Designing a minibinder for a DUF222 domain-containing protein

The target is a DUF222 domain-containing protein from Microbacteriaceae, possibly just one domain of it.

Target sequence: MTTPYEQEMLDKMDLLLGAVQLAYAEEIKTARADLRSDPVIAAILDTCEDWTASATVINEAVRVSESGKRTVQRRIADLIGKRALMSRGAGASMSYKSTGLL

The site runs along a helical stretch and takes in nearby strands and loops. The binder has 80 residues and faces it with two helices.

Starting design: MAEEEGEESSEEEEAEDEERRLLREEMREKLEEAIQYLEGLLSFVEEKEDEGGGSSPKVKALKPVAKIVIKLKKNFMKAL

Every structure and binding outcome here comes from computation, and none from experiment. Each variant is built from, and compared with, the best design so far, called the incumbent. Binder residues are spelled out (leucine 23), while target residues take three-letter names (Arg83).

With leucine 23 to histidine and tyrosine 37 to leucine, does the binder become less sticky toward the target?

Prediction: Yes, less sticky. In the first helix, leucine 23 only grazes the target's Met1 and Thr2, while tyrosine 37 rests against Gln21, Ile28, Gly100 and Leu101. The variant has no reliable pose, so neither substitution can be singled out.

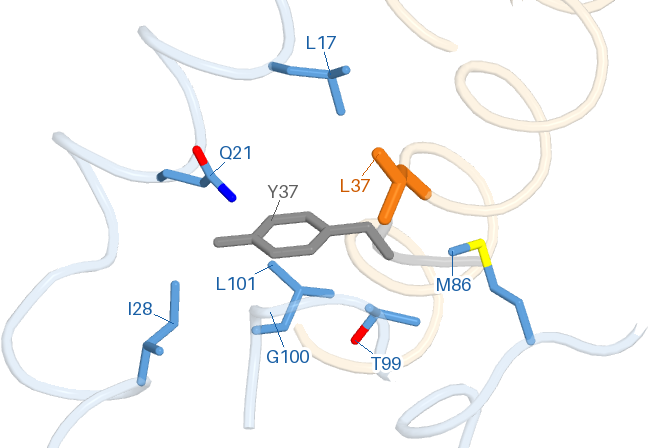
Tyrosine 37 to leucine near the target's Gln21, Ile28 and Leu101, with the old side chain gray, the new one orange and target residues blue. Throughout, dashed lines are the polar contacts of just the one model drawn; the text goes by what most predictions agree on, which may be fewer bonds.

What is the verdict on lysine 58 to proline with valine 59 to isoleucine: a help, a hindrance, or neither?

Prediction: A hindrance. Lysine 58, in the second helix, forms a salt bridge with the target's Glu27 and hydrogen bonds with Ala23 and Tyr24; valine 59 has no lasting contact. No convincing pose emerges. Proline has neither a charge nor a backbone NH, which plausibly undoes that anchor.

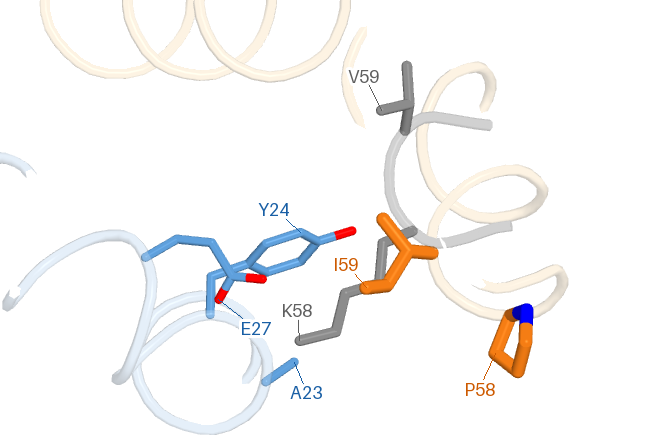
Lysine 58 to proline and valine 59 to isoleucine, overlaid on the earlier pose beside the target's Ala23, Tyr24 and Glu27.

Tighter or looser binding after glutamate 29 to valine and tyrosine 37 to valine?

Prediction: Looser. Glutamate 29 only brushes the target's Trp51, and tyrosine 37 covers the patch around Ile28. The variant's placement is uncertain. Valine is a poor helix former, so two of them might unsettle the first helix.

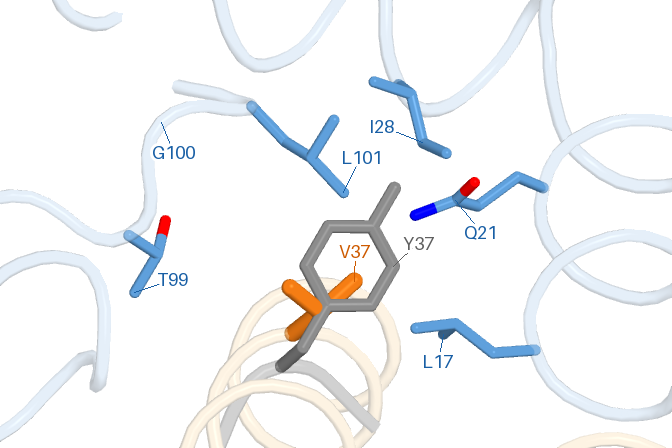
Tyrosine 37 to valine near the target's Gln21, Ile28 and Leu101.

Does the binder lose stickiness with alanine 34 to isoleucine, tyrosine 37 to glutamine and valine 45 to tyrosine?

Prediction: No, it is about equally sticky. Isoleucine 34 keeps alanine's contacts with the target's Met13 and Leu17. Glutamine 37 gives up much of the ring's packing but hydrogen bonds to the Thr99 backbone, and tyrosine 45 adds a bond to the Glu27 backbone. Gains and losses may cancel.

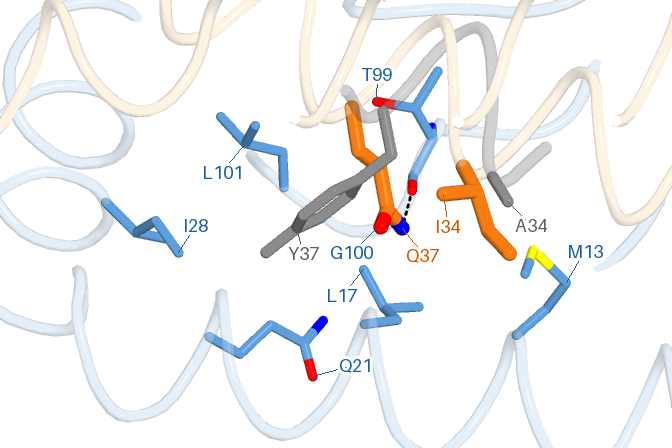
Tyrosine 37 to glutamine and alanine 34 to isoleucine among the target's Met13, Leu17, Thr99 and Leu101.

Are glutamate 29 to aspartate and tyrosine 37 to phenylalanine a help, a hindrance, or neither?

Prediction: Neither, really. Aspartate 29 trades a faint touch on the target's Trp51 for a salt bridge with Arg88. Phenylalanine 37 still lies against Gln21, Ile28 and Leu101, so the tyrosine hydroxyl seems dispensable.

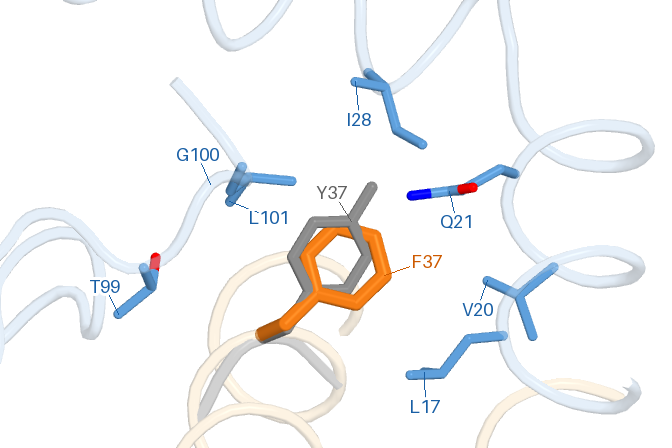
Tyrosine 37 to phenylalanine beside the target's Gln21, Ile28 and Leu101.

Is binding tighter or looser after leucine 23 to isoleucine, glutamate 33 to lysine and alanine 34 to glutamate?

Prediction: Much the same. Isoleucine 23 loses its light hold on the target. Lysine 33 still meets Met86 but puts a like charge near Lys97, where glutamate made a salt bridge, and glutamate 34 sits close to the acidic Asp14. A new salt bridge from lysine 30 to Asp14 may offset these repulsions.

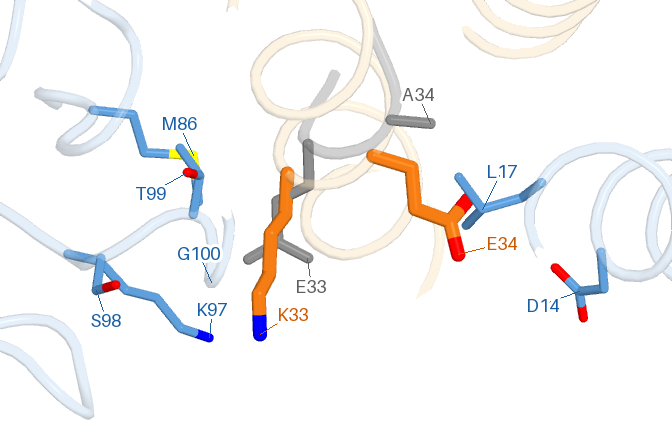
Glutamate 33 to lysine and alanine 34 to glutamate near the target's Asp14, Leu17, Met86 and Lys97.

With phenylalanine 44 to glycine and lysine 48 to asparagine, is the binder less sticky?

Prediction: Yes, less sticky. Phenylalanine 44 lies across the target's Glu27, Thr30 and Ala31, whereas lysine 48 hardly reaches Asp34. The variant cannot be placed with confidence. Losing the ring's broad surface is the likelier cause, though it is not tested alone.

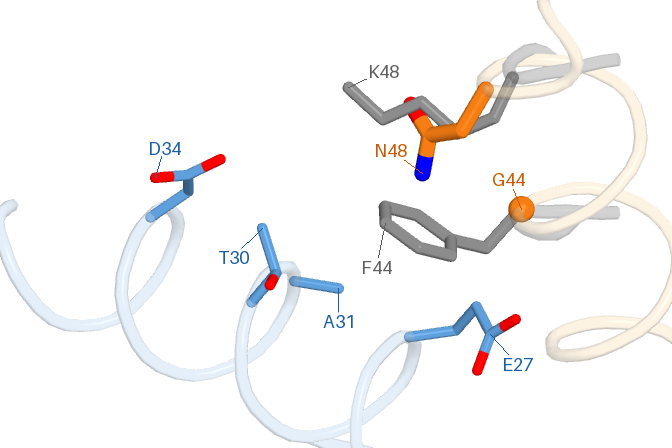
Phenylalanine 44 to glycine and lysine 48 to asparagine beside the target's Glu27, Thr30, Ala31 and Asp34.

Do glutamate 19 to arginine and lysine 30 to leucine help, hinder, or do neither?

Prediction: They hinder badly. Glutamate 19 only skims the target's Met1, and lysine 30 skims Leu10 and Met13. No dependable pose remains, and such slight contacts do not explain so large a drop.

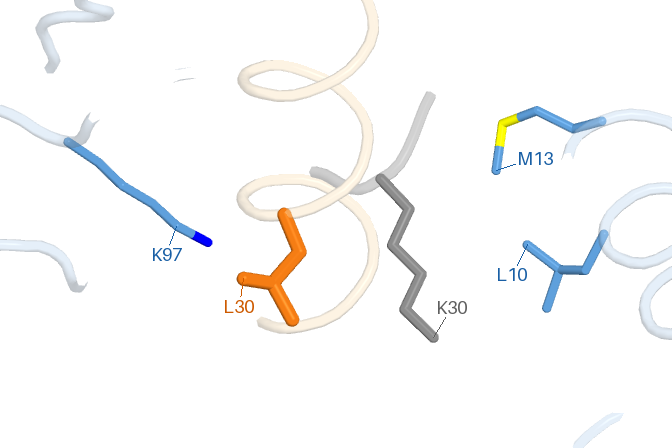
Lysine 30 to leucine, overlaid on the earlier pose near the target's Leu10, Met13 and Lys97.

Tighter or looser after lysine 48 to alanine and leucine 62 to lysine?

Prediction: Looser. Lysine 48 is peripheral, but leucine 62, in the second helix, presses on the target's Tyr24. The variant's pose is unresolved; a charged side chain probably suits that hydrophobic contact poorly.

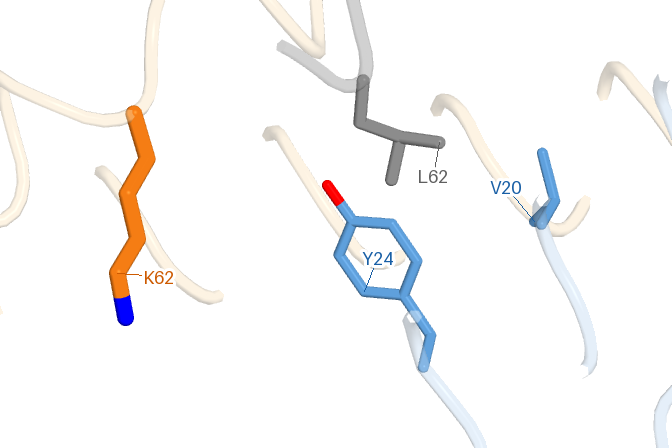
Leucine 62 to lysine, overlaid on the earlier pose beside the target's Val20 and Tyr24.

Do methionine 27 to isoleucine and glutamate 39 to tyrosine make the binder less sticky?

Prediction: No, it becomes stickier, and this variant is the new incumbent. Isoleucine 27 keeps methionine's contacts with the target's Glu6 and Leu10, while tyrosine 39 packs against Arg83 in place of a salt bridge. A less flexible side chain at 27 may cost less to fix in place, but the contacts show no clear cause.

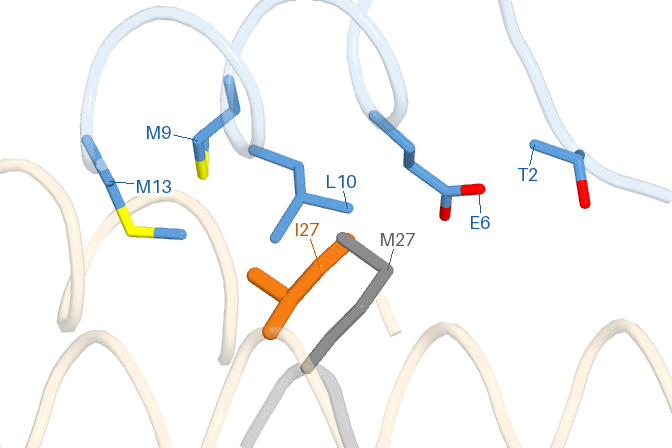
Methionine 27 to isoleucine near the target's Glu6, Met9 and Leu10.

What of glutamate 7 to glycine with glutamine 36 to valine: help, hindrance, or neither?

Prediction: Neither, really. Position 7 stays clear of the target. Valine 36 cannot keep glutamine's hydrogen bond to Arg83, but it nestles against Arg83 and Met86, apparently an even trade.

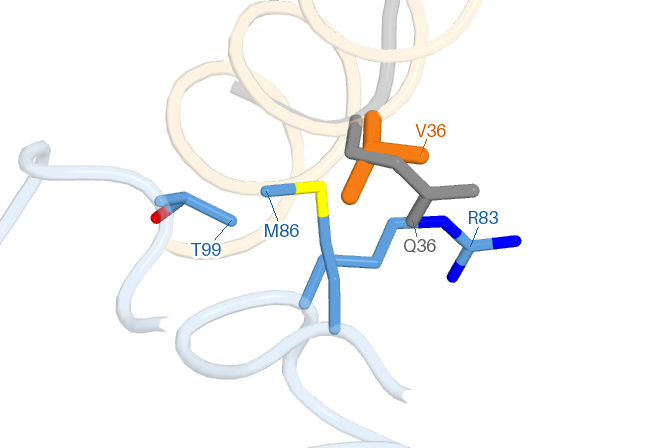
Glutamine 36 to valine beside the target's Arg83, Met86 and Thr99.

Does binding tighten or loosen after glutamate 26 to valine, glutamine 36 to aspartate and tyrosine 39 to aspartate?

Prediction: It loosens. Valine 26 gains only a glancing touch on the target's Leu10. Aspartate 39 forms a salt bridge with Arg83, but aspartate 36 leaves Arg83 and lies against Met86. A charge beside that nonpolar side chain, or aspartate's poor fit in helices, may outweigh the bridge.

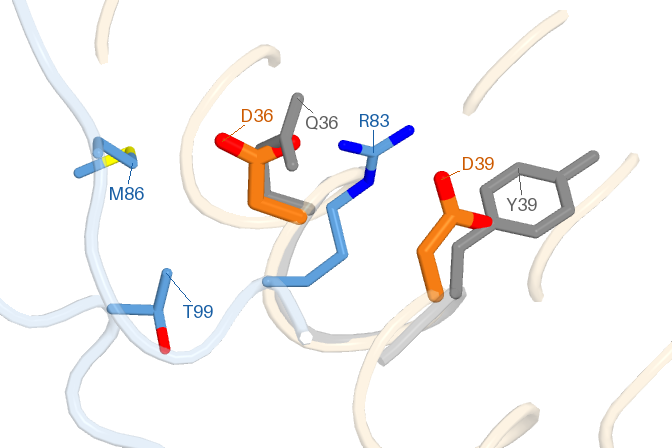
Glutamine 36 to aspartate and tyrosine 39 to aspartate near the target's Arg83 and Met86.

With glutamate 29 to threonine, glutamine 36 to arginine and leucine 41 to glutamine, does stickiness fall?

Prediction: Yes, sharply. In the incumbent, glutamate 29 pairs with the target's Arg88, glutamine 36 bonds to Arg83, and leucine 41 sits among Tyr24, Ile28 and Leu101. The variant finds no trustworthy pose. A lost salt bridge, arginine facing arginine and a polar group in a greasy patch could each contribute.

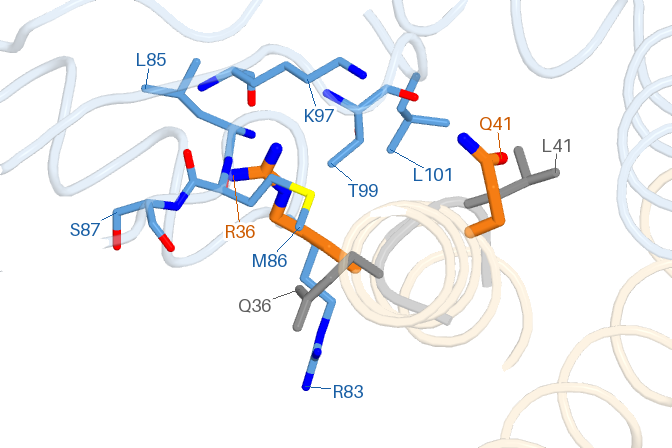
Leucine 41 to glutamine and glutamine 36 to arginine, overlaid on the earlier pose near the target's Arg83, Met86 and Leu101.

What is the verdict on tyrosine 37 to glycine, tyrosine 39 to glutamate and isoleucine 68 to leucine?

Prediction: A help, and all three carry forward in the incumbent. Glycine 37 nearly abandons the ring's contacts, while neighboring leucine 38 now reaches the target's Leu101. Glutamate 39 restores the salt bridge with Arg83, and position 68 has no stable contact either way. Removing the ring may let the helix settle differently, though the credit cannot be divided.

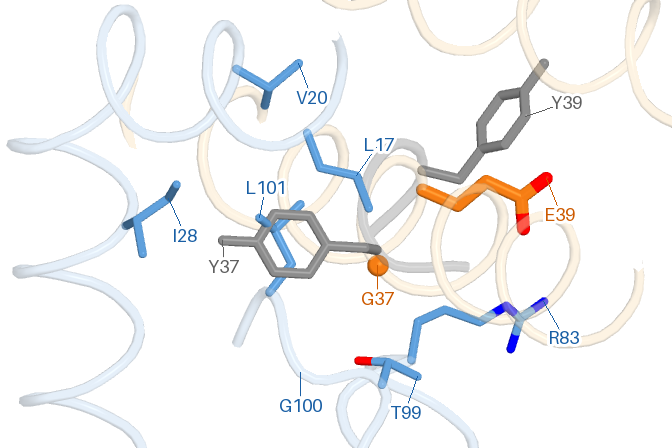
Tyrosine 37 to glycine and tyrosine 39 to glutamate among the target's Ile28, Arg83, Thr99 and Leu101.

Tighter or looser binding after glutamate 16 to arginine and alanine 61 to leucine?

Prediction: Neither, really. Arginine 16 lets go of the target's Met1, and leucine 61, like alanine, only grazes Tyr24. Both positions seem marginal.

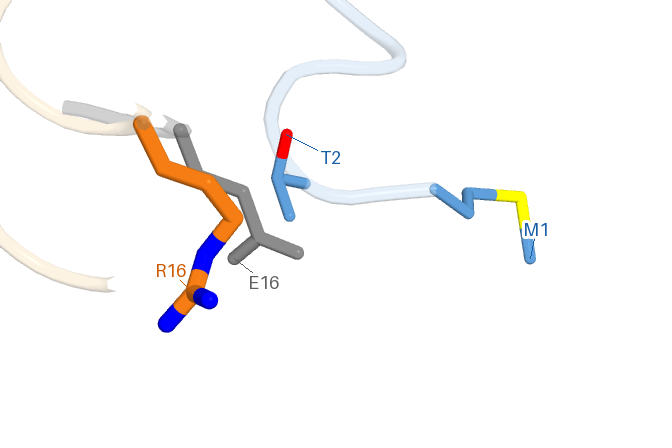
Glutamate 16 to arginine near the target's Met1 and Thr2.

Is the binder less sticky with glutamate 16 to arginine and glutamate 33 to proline?

Prediction: Yes, less sticky. Arginine 16 again leaves the target's Met1, which was tolerated before, so suspicion falls on proline 33. It still touches Met86 but loses the Lys97 salt bridge, and contacts with Glu6 shift further along the helix. Since lysine was tolerated at 33, helix distortion may matter more than the lost charge.

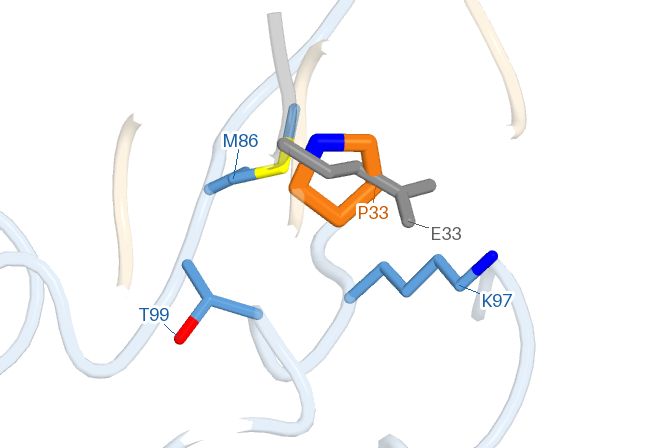
Glutamate 33 to proline beside the target's Met86, Lys97 and Thr99.

Are leucine 23 to glutamine and arginine 24 to isoleucine a help, a hindrance, or neither?

Prediction: A help, so this variant becomes the incumbent. Position 23 leaves the target's Thr3 and Glu6, and its new amide hydrogen bonds to the Met1 backbone. Isoleucine 24 forfeits a salt bridge with Glu6, yet leucine 31, alanine 34 and leucine 38 gain contacts with Met9, Met13 and Leu17, respectively. Better seating along this hydrophobic strip may explain the gain.

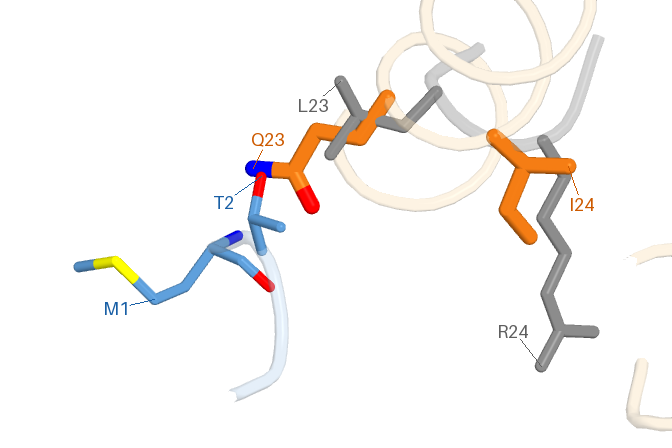
Leucine 23 to glutamine and arginine 24 to isoleucine near the target's Met1 and Thr2, with the old binder overlaid on the new pose.

Tighter or looser after glutamine 36 to valine and leucine 38 to methionine?

Prediction: Looser. Valine 36 keeps the target's Arg83 and adds Met86 and Thr99. Methionine 38 holds Leu17 and Val20 but loses Leu101, while leucine 41 slips off Tyr24. Valine 36 was tolerated in an earlier design, which suggests that leucine's branched shape matters at 38.

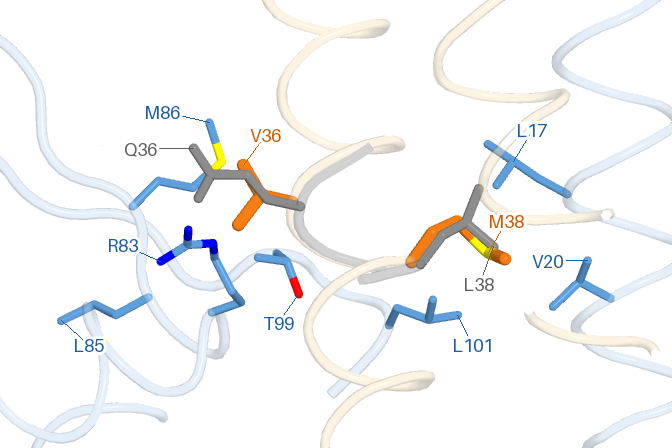
Glutamine 36 to valine and leucine 38 to methionine among the target's Leu17, Val20, Arg83 and Leu101.

With aspartate 17 to arginine, glutamine 23 to leucine and glutamate 33 to isoleucine, does the binder become less sticky?

Prediction: Yes, less sticky. Position 17 remains away from the target. Leucine 23 swaps the Met1 hydrogen bond for packing against Glu6 and Leu10, and isoleucine 33 touches Lys97 without a salt bridge. The recently gained contacts with Met9 and Met13 disappear, consistent with glutamine 23 helping to seat the helix.

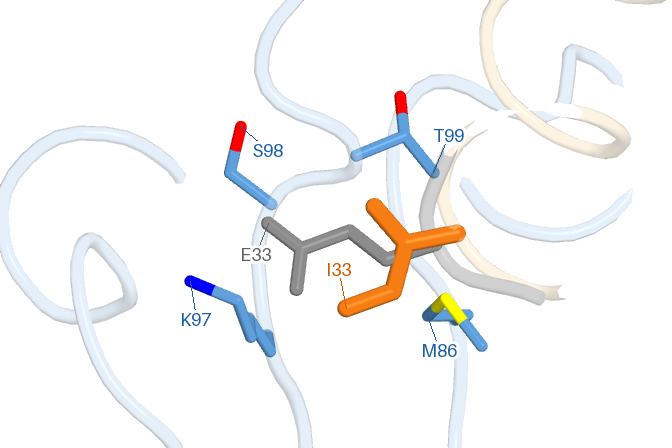
Glutamate 33 to isoleucine beside the target's Met86, Lys97 and Thr99.

The best design overall carries leucine 23 to glutamine, arginine 24 to isoleucine, methionine 27 to isoleucine, tyrosine 37 to glycine and isoleucine 68 to leucine, with position 39 back at glutamate. It is predicted to bind far better than the starting design, with a confidently modelled interface.

Final design: MAEEEGEESSEEEEAEDEERRLQIEEIREKLEEAIQGLEGLLSFVEEKEDEGGGSSPKVKALKPVAKLVIKLKKNFMKAL

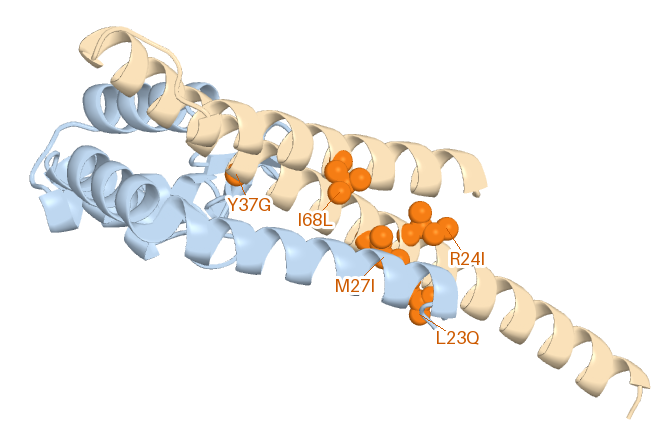
The final complex, with the target pale blue, the binder pale orange and side chains that differ from the start as orange spheres.

What does this target want from a binder? The predictions favor nonpolar side chains along its helical face: isoleucine 27 at Leu10, leucine 31 at Met9 and Met13, leucine 38 at Leu17, Val20 and Leu101, leucines 41 and 62 at Tyr24, and phenylalanine 44 at Thr30 and Ala31. Leucine 68, valine 69, leucine 72 and phenylalanine 76 extend that cover from the second helix. Position 37 needs no ring, and the best design has glycine there.

Around this core, the predictions favor glutamine 23 at the Met1 backbone, lysine 58 at Glu27, and glutamates 29, 33 and 39 facing Arg88, Lys97 and Arg83, although those acids are not each essential. They count against proline at 33 or 58, a charge at 36 or 62, glutamine at 41, glycine at 44, methionine at 38, and arginine 19 together with leucine 30. Because the substitutions come in groups, each of these preferences remains an inference.